Q: What chemical problem does this site pose for a binder?

A: The target is a type II toxin-antitoxin system RelE/ParE family toxin from Lactococcus hodotermopsidis. The site is mostly helical, with aromatic and aliphatic side chains set among charged ones, so a binder has to cover greasy patches without stranding their polar neighbors. All structures and outcomes here come from computer predictions of the interface, not from measurement.

Q: The binder is a nanobody, and both chains are numbered sequentially.

The target is: MRMLVTDSFYEDYNGIIKFLIENNATQKYIAKVESEIKQALDSIEESPYGNPKIEDTPFRKKIRFKYITLYVIYDEFVRVARVFHEKEDWINELD

The starting binder is: EVQLVESGGGVVQPGGSLRLSCVASRINFIPLLMAWYRQTPGNQRDWLATIGLYGTTDYADSVKGRFTVSRDNAKNTVYLQMNSLRPEDTALYYCRDFGGKYWGQGTLVTVSS

Round 1 makes the binder substitutions L33->P, Y54->F and D58->I. What do the original residues touch?

A: In CDR1, L33 lies against target Y10 and Y13, and its backbone hydrogen-bonds to N14. In CDR2, Y54 covers target Q27, I30 and A31 and makes a backbone hydrogen bond to E34, while D58 grazes K38. The change is computed to be strongly unfavorable, leaving no reliable pose. Proline lacks an amide hydrogen and may disrupt the backbone bonding at 33, though any of the three could be responsible. The start remains the parent sequence, the best design so far, on which each round builds.

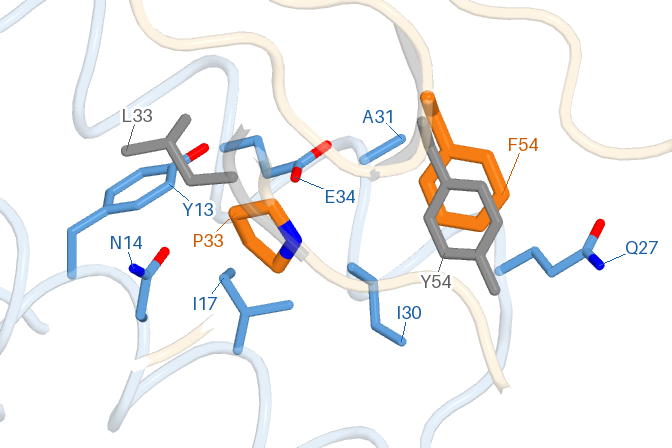
Y54->F and L33->P near target Y13, N14, I30 and E34, with old side chains gray, new ones orange and target residues blue. The close-ups each come from a single predicted structure, whose polar contacts are dashed; the text counts only contacts that most of the models share.

Q: What about Y54->Q with F98->I in round 2?

A: Y54 covers the patch around target I30, and F98 in CDR3 rests on target Y10. The modelled interaction gets much weaker, and the parent sequence stays. No dependable pose emerges, perhaps because two broad rings are removed at once.

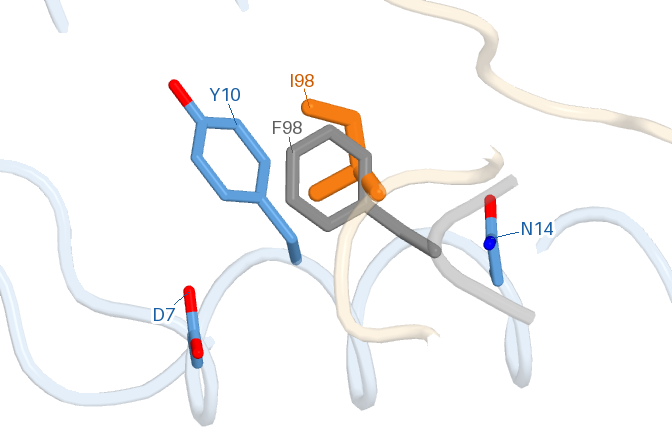
F98->I beside target D7, Y10 and N14.

Q: Round 3 brings T56->F and G99->R. What happens?

A: T56 in CDR2 leans on target K38, and G99 in CDR3 only brushes N14. The modelled interface improves, making this the parent sequence. F56 reaches target Y13, E34, K38 and L41. Binder T50 now meets Y10, and the G55 backbone bonds to E34. R99 still hardly touches N14, so the likelier contributor is the ring, which can cover both hydrophobic residues and the carbon stems of charged ones.

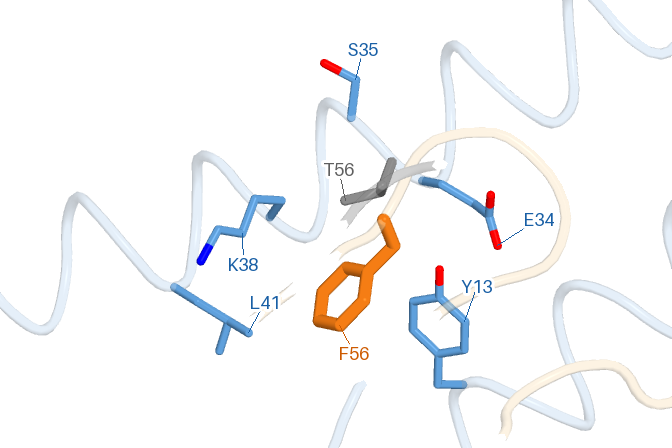
T56->F among target Y13, E34, K38 and L41.

Q: And L33->V with F56->E in round 4?

A: L33 sits on target Y10 and Y13, and F56 spans Y13, E34, K38 and L41. This pair is computed to be very unfavorable and is dropped. The pose is uncertain, but glutamate would put a negative charge near target E34, and valine has less reach than leucine.

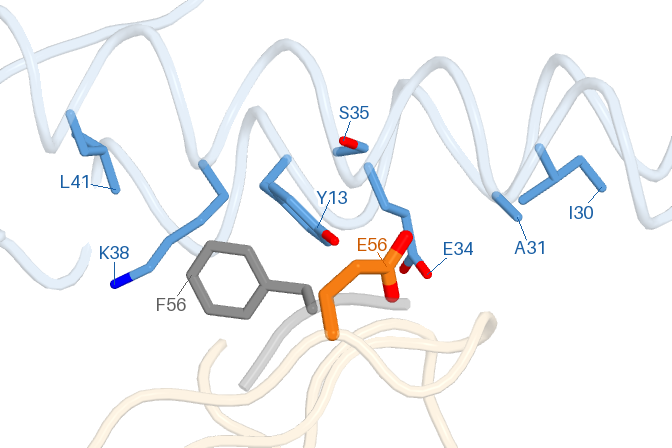
F56->E near target Y13, E34, K38 and L41.

Q: How does round 5 fare, with T50->F, Y54->R and F98->L?

A: T50 in CDR2 and F98 both contact target Y10, while Y54 lies over Q27, I30 and A31. The modelled interface deteriorates sharply, so the parent sequence is unchanged. With no credible pose, crowding at Y10 and a charge on the I30 patch are only possible explanations.

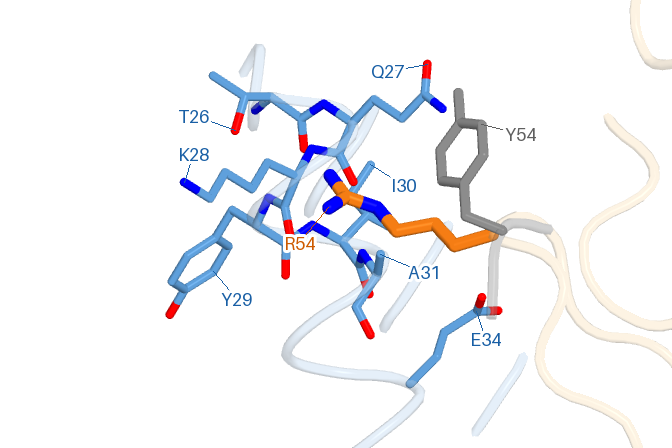
Y54->R beside target Q27, I30, A31 and E34.

Q: Round 6 pairs N28->T with R99->G. What follows?

A: N28 in CDR1 has no lasting contact with the target, and R99 merely skims N14. The modelled interaction becomes far weaker, without a trustworthy pose, and neither substitution is kept. The contacts do not explain this.

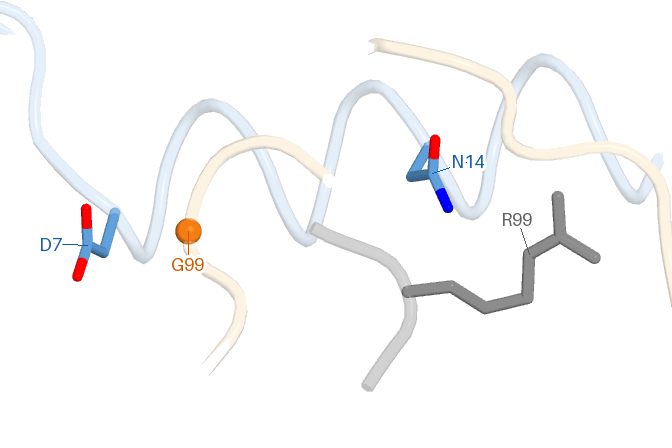
R99->G near target D7 and N14.

Q: What do Y54->F and F98->N do in round 7?

A: The original rings cover target Q27, I30 and A31, and Y10, respectively. The result is computed to be highly unfavorable and is discarded. No pose is well supported. Position 54 loses just a hydroxyl, so a small polar amide replacing the ring at 98 is a plausible cause, though not an isolated one.

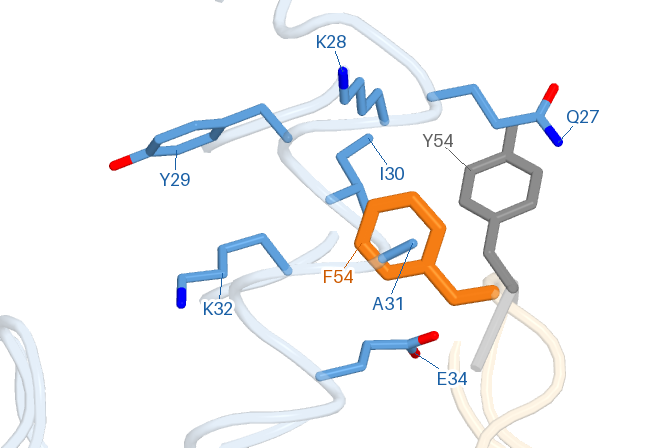
Y54->F next to target Q27, I30, A31 and E34.

Q: Round 8 tries L32->I and G52->D. What is the result?

A: L32 in CDR1 contacts target N14 and K18, and G52 in CDR2 lightly touches Y13 and E34. The modelled interface deteriorates severely, and the parent sequence stands. The binder has no settled placement; aspartate close to target E34 may be repelled.

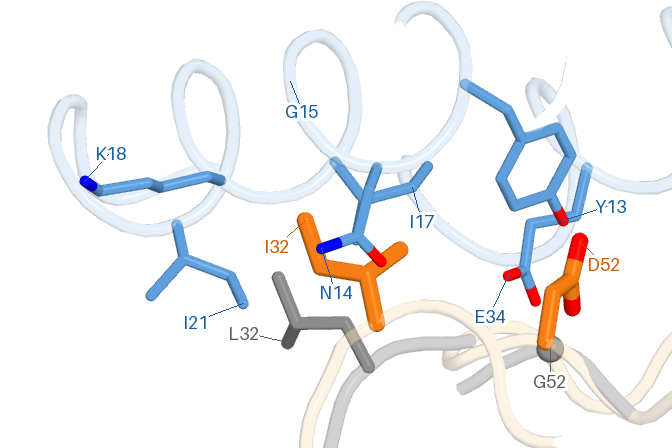
L32->I and G52->D near target Y13, N14, K18 and E34.

Q: And round 9, with L32->I, G52->P and R99->G?

A: Again L32 meets target N14 and K18, G52 grazes Y13 and E34, and R99 skims N14. The modelled interaction gets stronger, and all three enter the parent sequence. I32 adds target I17 and I21, a natural match for an aliphatic side chain. P52 settles against Y13 and E34, while F56 loses those residues and K38. The result suggests that aspartate was the problem in round 8 and N28->T in round 6, although the backgrounds differ.

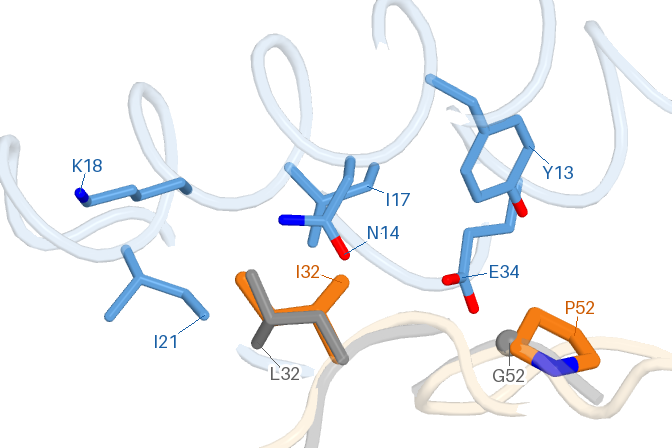
L32->I and G52->P among target Y13, I17, I21 and E34.

Q: Round 10 combines P52->G and K101->N. How does that go?

A: P52 rests on target Y13 and E34, and K101 in CDR3 lies against E11 and forms a salt bridge with it. The combination is computed to be favorable and becomes the parent sequence. N101 makes no persistent contact and G52 very little, but F56 regains Y13 and E34 and adds Y10. Glycine probably leaves room for the ring, and the lysine's salt bridge appears dispensable.

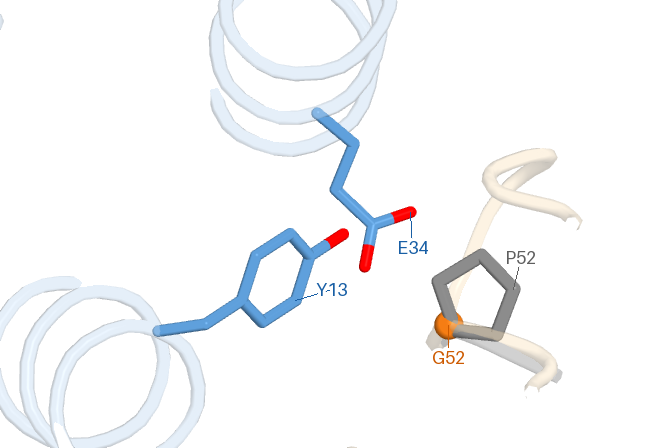
P52->G beside target Y13 and E34.

Q: What comes of I32->F, T50->W and Y54->L in round 11?

A: I32 touches target N14, I17, K18 and I21, T50 touches Y10, and Y54 covers the I30 patch. The modelled interaction weakens greatly, and the set is rejected. No convincing pose remains. Larger rings at 32 and 50 might crowd the interface, or the ring at 54 might be missed.

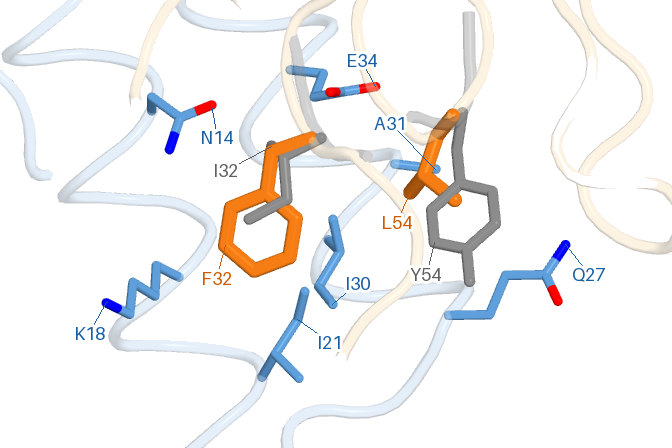
I32->F and Y54->L near target K18, I21, I30 and A31.

Q: Round 12 makes F29->Y and D58->N. What changes?

A: F29 in CDR1 has no steady partner on the target. D58 by now hydrogen-bonds to target Y10 and forms a salt bridge with K38. The modelled interface improves, and both are carried forward. N58 keeps the Y10 bond without the salt bridge, Y29 stays out of contact, and the F56 backbone gains a bond to E34. A neutral amide seems sufficient at 58, but neither substitution can be credited alone.

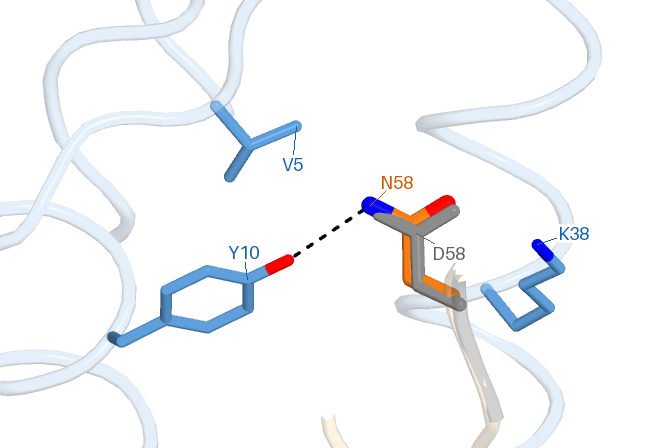
D58->N near target V5, Y10 and K38.

Q: How about G52->H, Y54->N and R96->K in round 13?

A: G52 sits lightly by target Y13 and E34, Y54 covers the I30 patch, and R96 in CDR3 forms salt bridges with D7 and E11. These are computed to be strongly unfavorable, so the parent sequence holds. The pose is unresolved. Histidine may crowd F56, asparagine offers less nonpolar surface, and lysine may span two carboxylates less well than arginine.

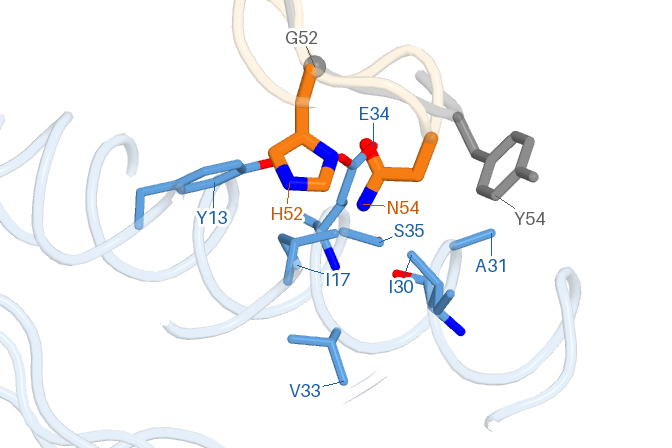
Y54->N and G52->H near target Y13, I30, A31 and E34.

Q: Round 14 has Y54->H, F56->W and F98->L. What is the effect?

A: Y54 lies on target Q27, I30 and A31, F56 on Y10, Y13, E34, K38 and L41, and F98 on D7, Y10 and N14. The modelled interface deteriorates badly, and none is retained. H54 preserves the tyrosine's contacts. W56 hydrogen-bonds to Y13 and the E34 backbone but loses Y10 and L41, and L98 keeps only Y10. Binder I32 trades I21 for Y13, and L33 lets go of N14. The new hydrogen bonds apparently cannot repay these losses.

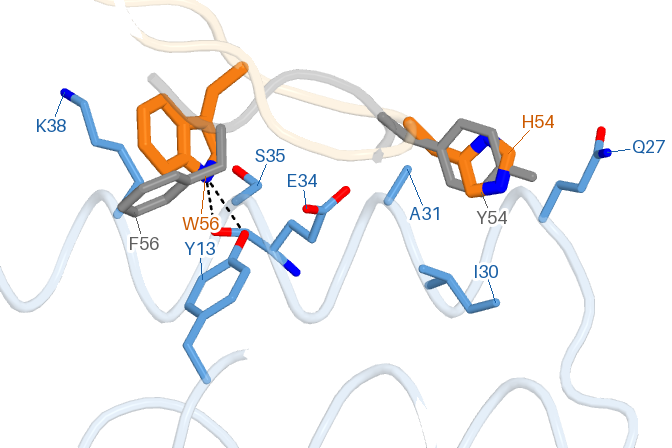
F56->W and Y54->H among target Y13, I30, E34 and K38.

Q: And Y54->F with F56->V in round 15?

A: Y54 covers the I30 patch and F56 stretches from target Y10 to L41, each with a backbone bond to E34. The modelled interaction gets weaker, leaving the parent sequence in place. F54 keeps its contacts and also leans on E34, whereas V56 reaches only E34 and K38. Binder G55 loses its bond to E34, and F98 loses D7. Valine is probably too small for this space.

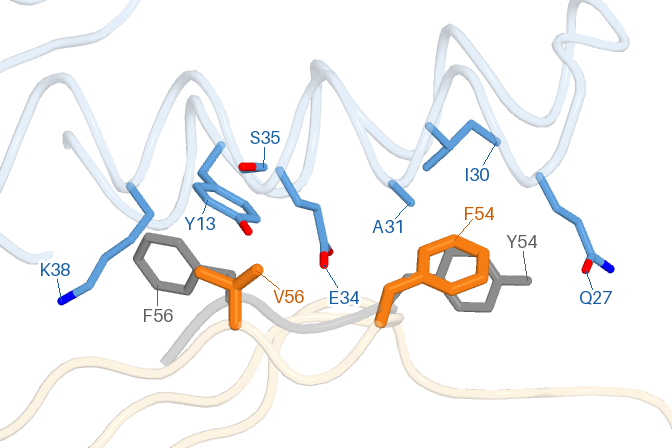
Y54->F and F56->V near target Y13, I30, E34 and K38.

Q: What do I32->Y and G99->L give in round 16?

A: I32 contacts target N14, I17, K18 and I21, and G99 just brushes N14. The pair is computed to be unfavorable and is not adopted. Y32 has the same partners, and L99 only grazes N14 and K18. Binder N58 gains a hydrogen bond to K38, but L33 no longer presses on N14, nor F98 on D7. The added bulk may nudge neighboring residues away.

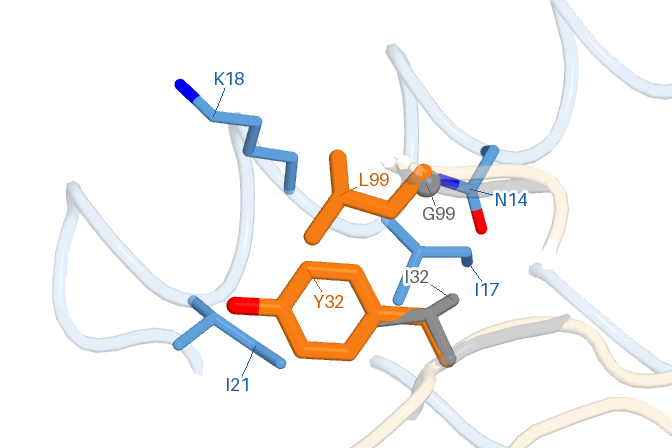
I32->Y and G99->L beside target N14, I17, K18 and I21.

Q: Round 17 introduces L53->A and F56->I. What results?

A: L53 in CDR2 bonds to target E34 through its backbone, and F56 fills the space between Y10, Y13, E34, K38 and L41. The modelled interaction gets much weaker, and the parent sequence is kept. A53 retains the backbone bond, but I56 touches only E34 and K38. The binder shifts, separating Y54 from target A31, G55 from E34 and N58 from Y10. As with valine, a branched side chain seems a poor stand-in for the ring, though L53->A may contribute.

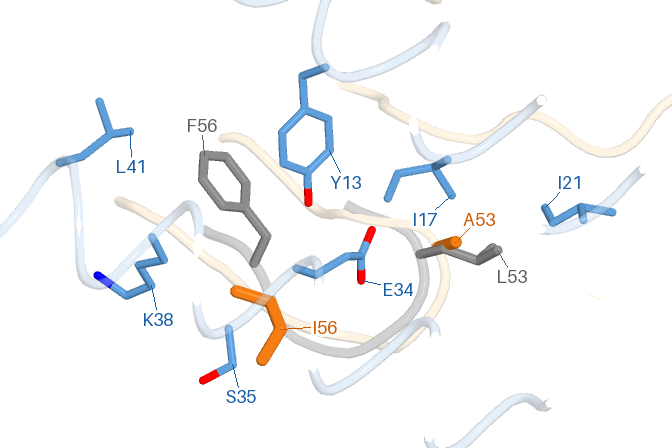
F56->I and L53->A near target Y13, E34, K38 and L41.

Q: And I32->Q with N58->Y in round 18?

A: I32 lies along target N14, I17, K18 and I21, and N58 hydrogen-bonds to Y10. The modelled interface deteriorates steeply, so both are set aside. No firm pose is found. Glutamine may suit the target's isoleucines poorly, and tyrosine may be too large at 58.

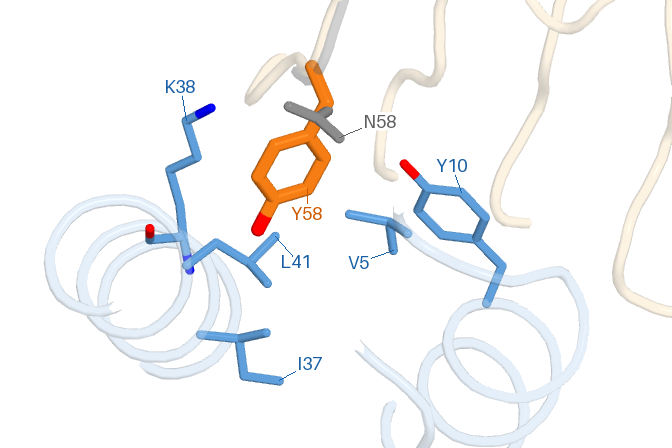
N58->Y near target V5, Y10, K38 and L41.

Q: Which design is best overall?

A: The one from round 12, carrying F29->Y, L32->I, T56->F, D58->N and K101->N. Its predicted interface is confident and far better than that of the start.

Its sequence is: EVQLVESGGGVVQPGGSLRLSCVASRINYIPILMAWYRQTPGNQRDWLATIGLYGFTNYADSVKGRFTVSRDNAKNTVYLQMNSLRPEDTALYYCRDFGGNYWGQGTLVTVSS

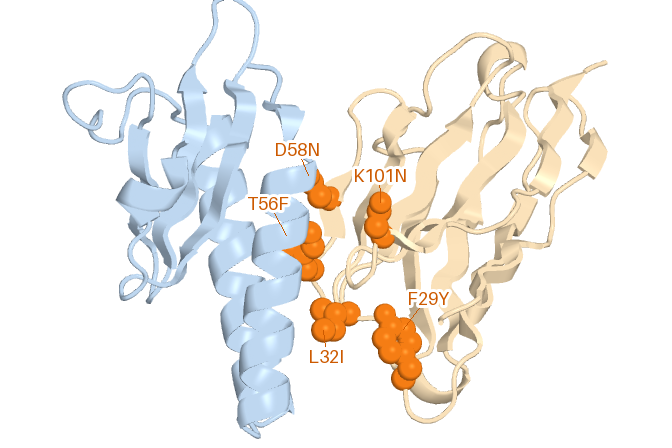
The whole final complex, with the target pale blue, the binder pale orange and side chains that differ from the start as orange spheres.

Q: What does this target want from a binder?

A: The predictions favor phenylalanine at binder position 56, against target Y10, Y13, E34, K38 and L41, with glycine at 52 leaving it room. They favor aliphatic I32 on target I17 and I21, L33 on Y10 and Y13, and the rings of Y54 on the I30 patch and F98 on Y10.

Around this packing, the binder's backbone from 53 to 56 hydrogen-bonds to target E34, and N58 bonds to Y10. Binder R96 pairs with target D7 and E11, and framework K64 with E45, although binder D61 places a like charge near E45. The salt bridges from 58 and 101 appear optional.

The predictions argue against acids at 52 or 56, smaller or larger replacements for F56, extra bulk at 32 or 50, and losing the rings at 54 and 98. Because substitutions always came in groups, these preferences are inferences from combinations.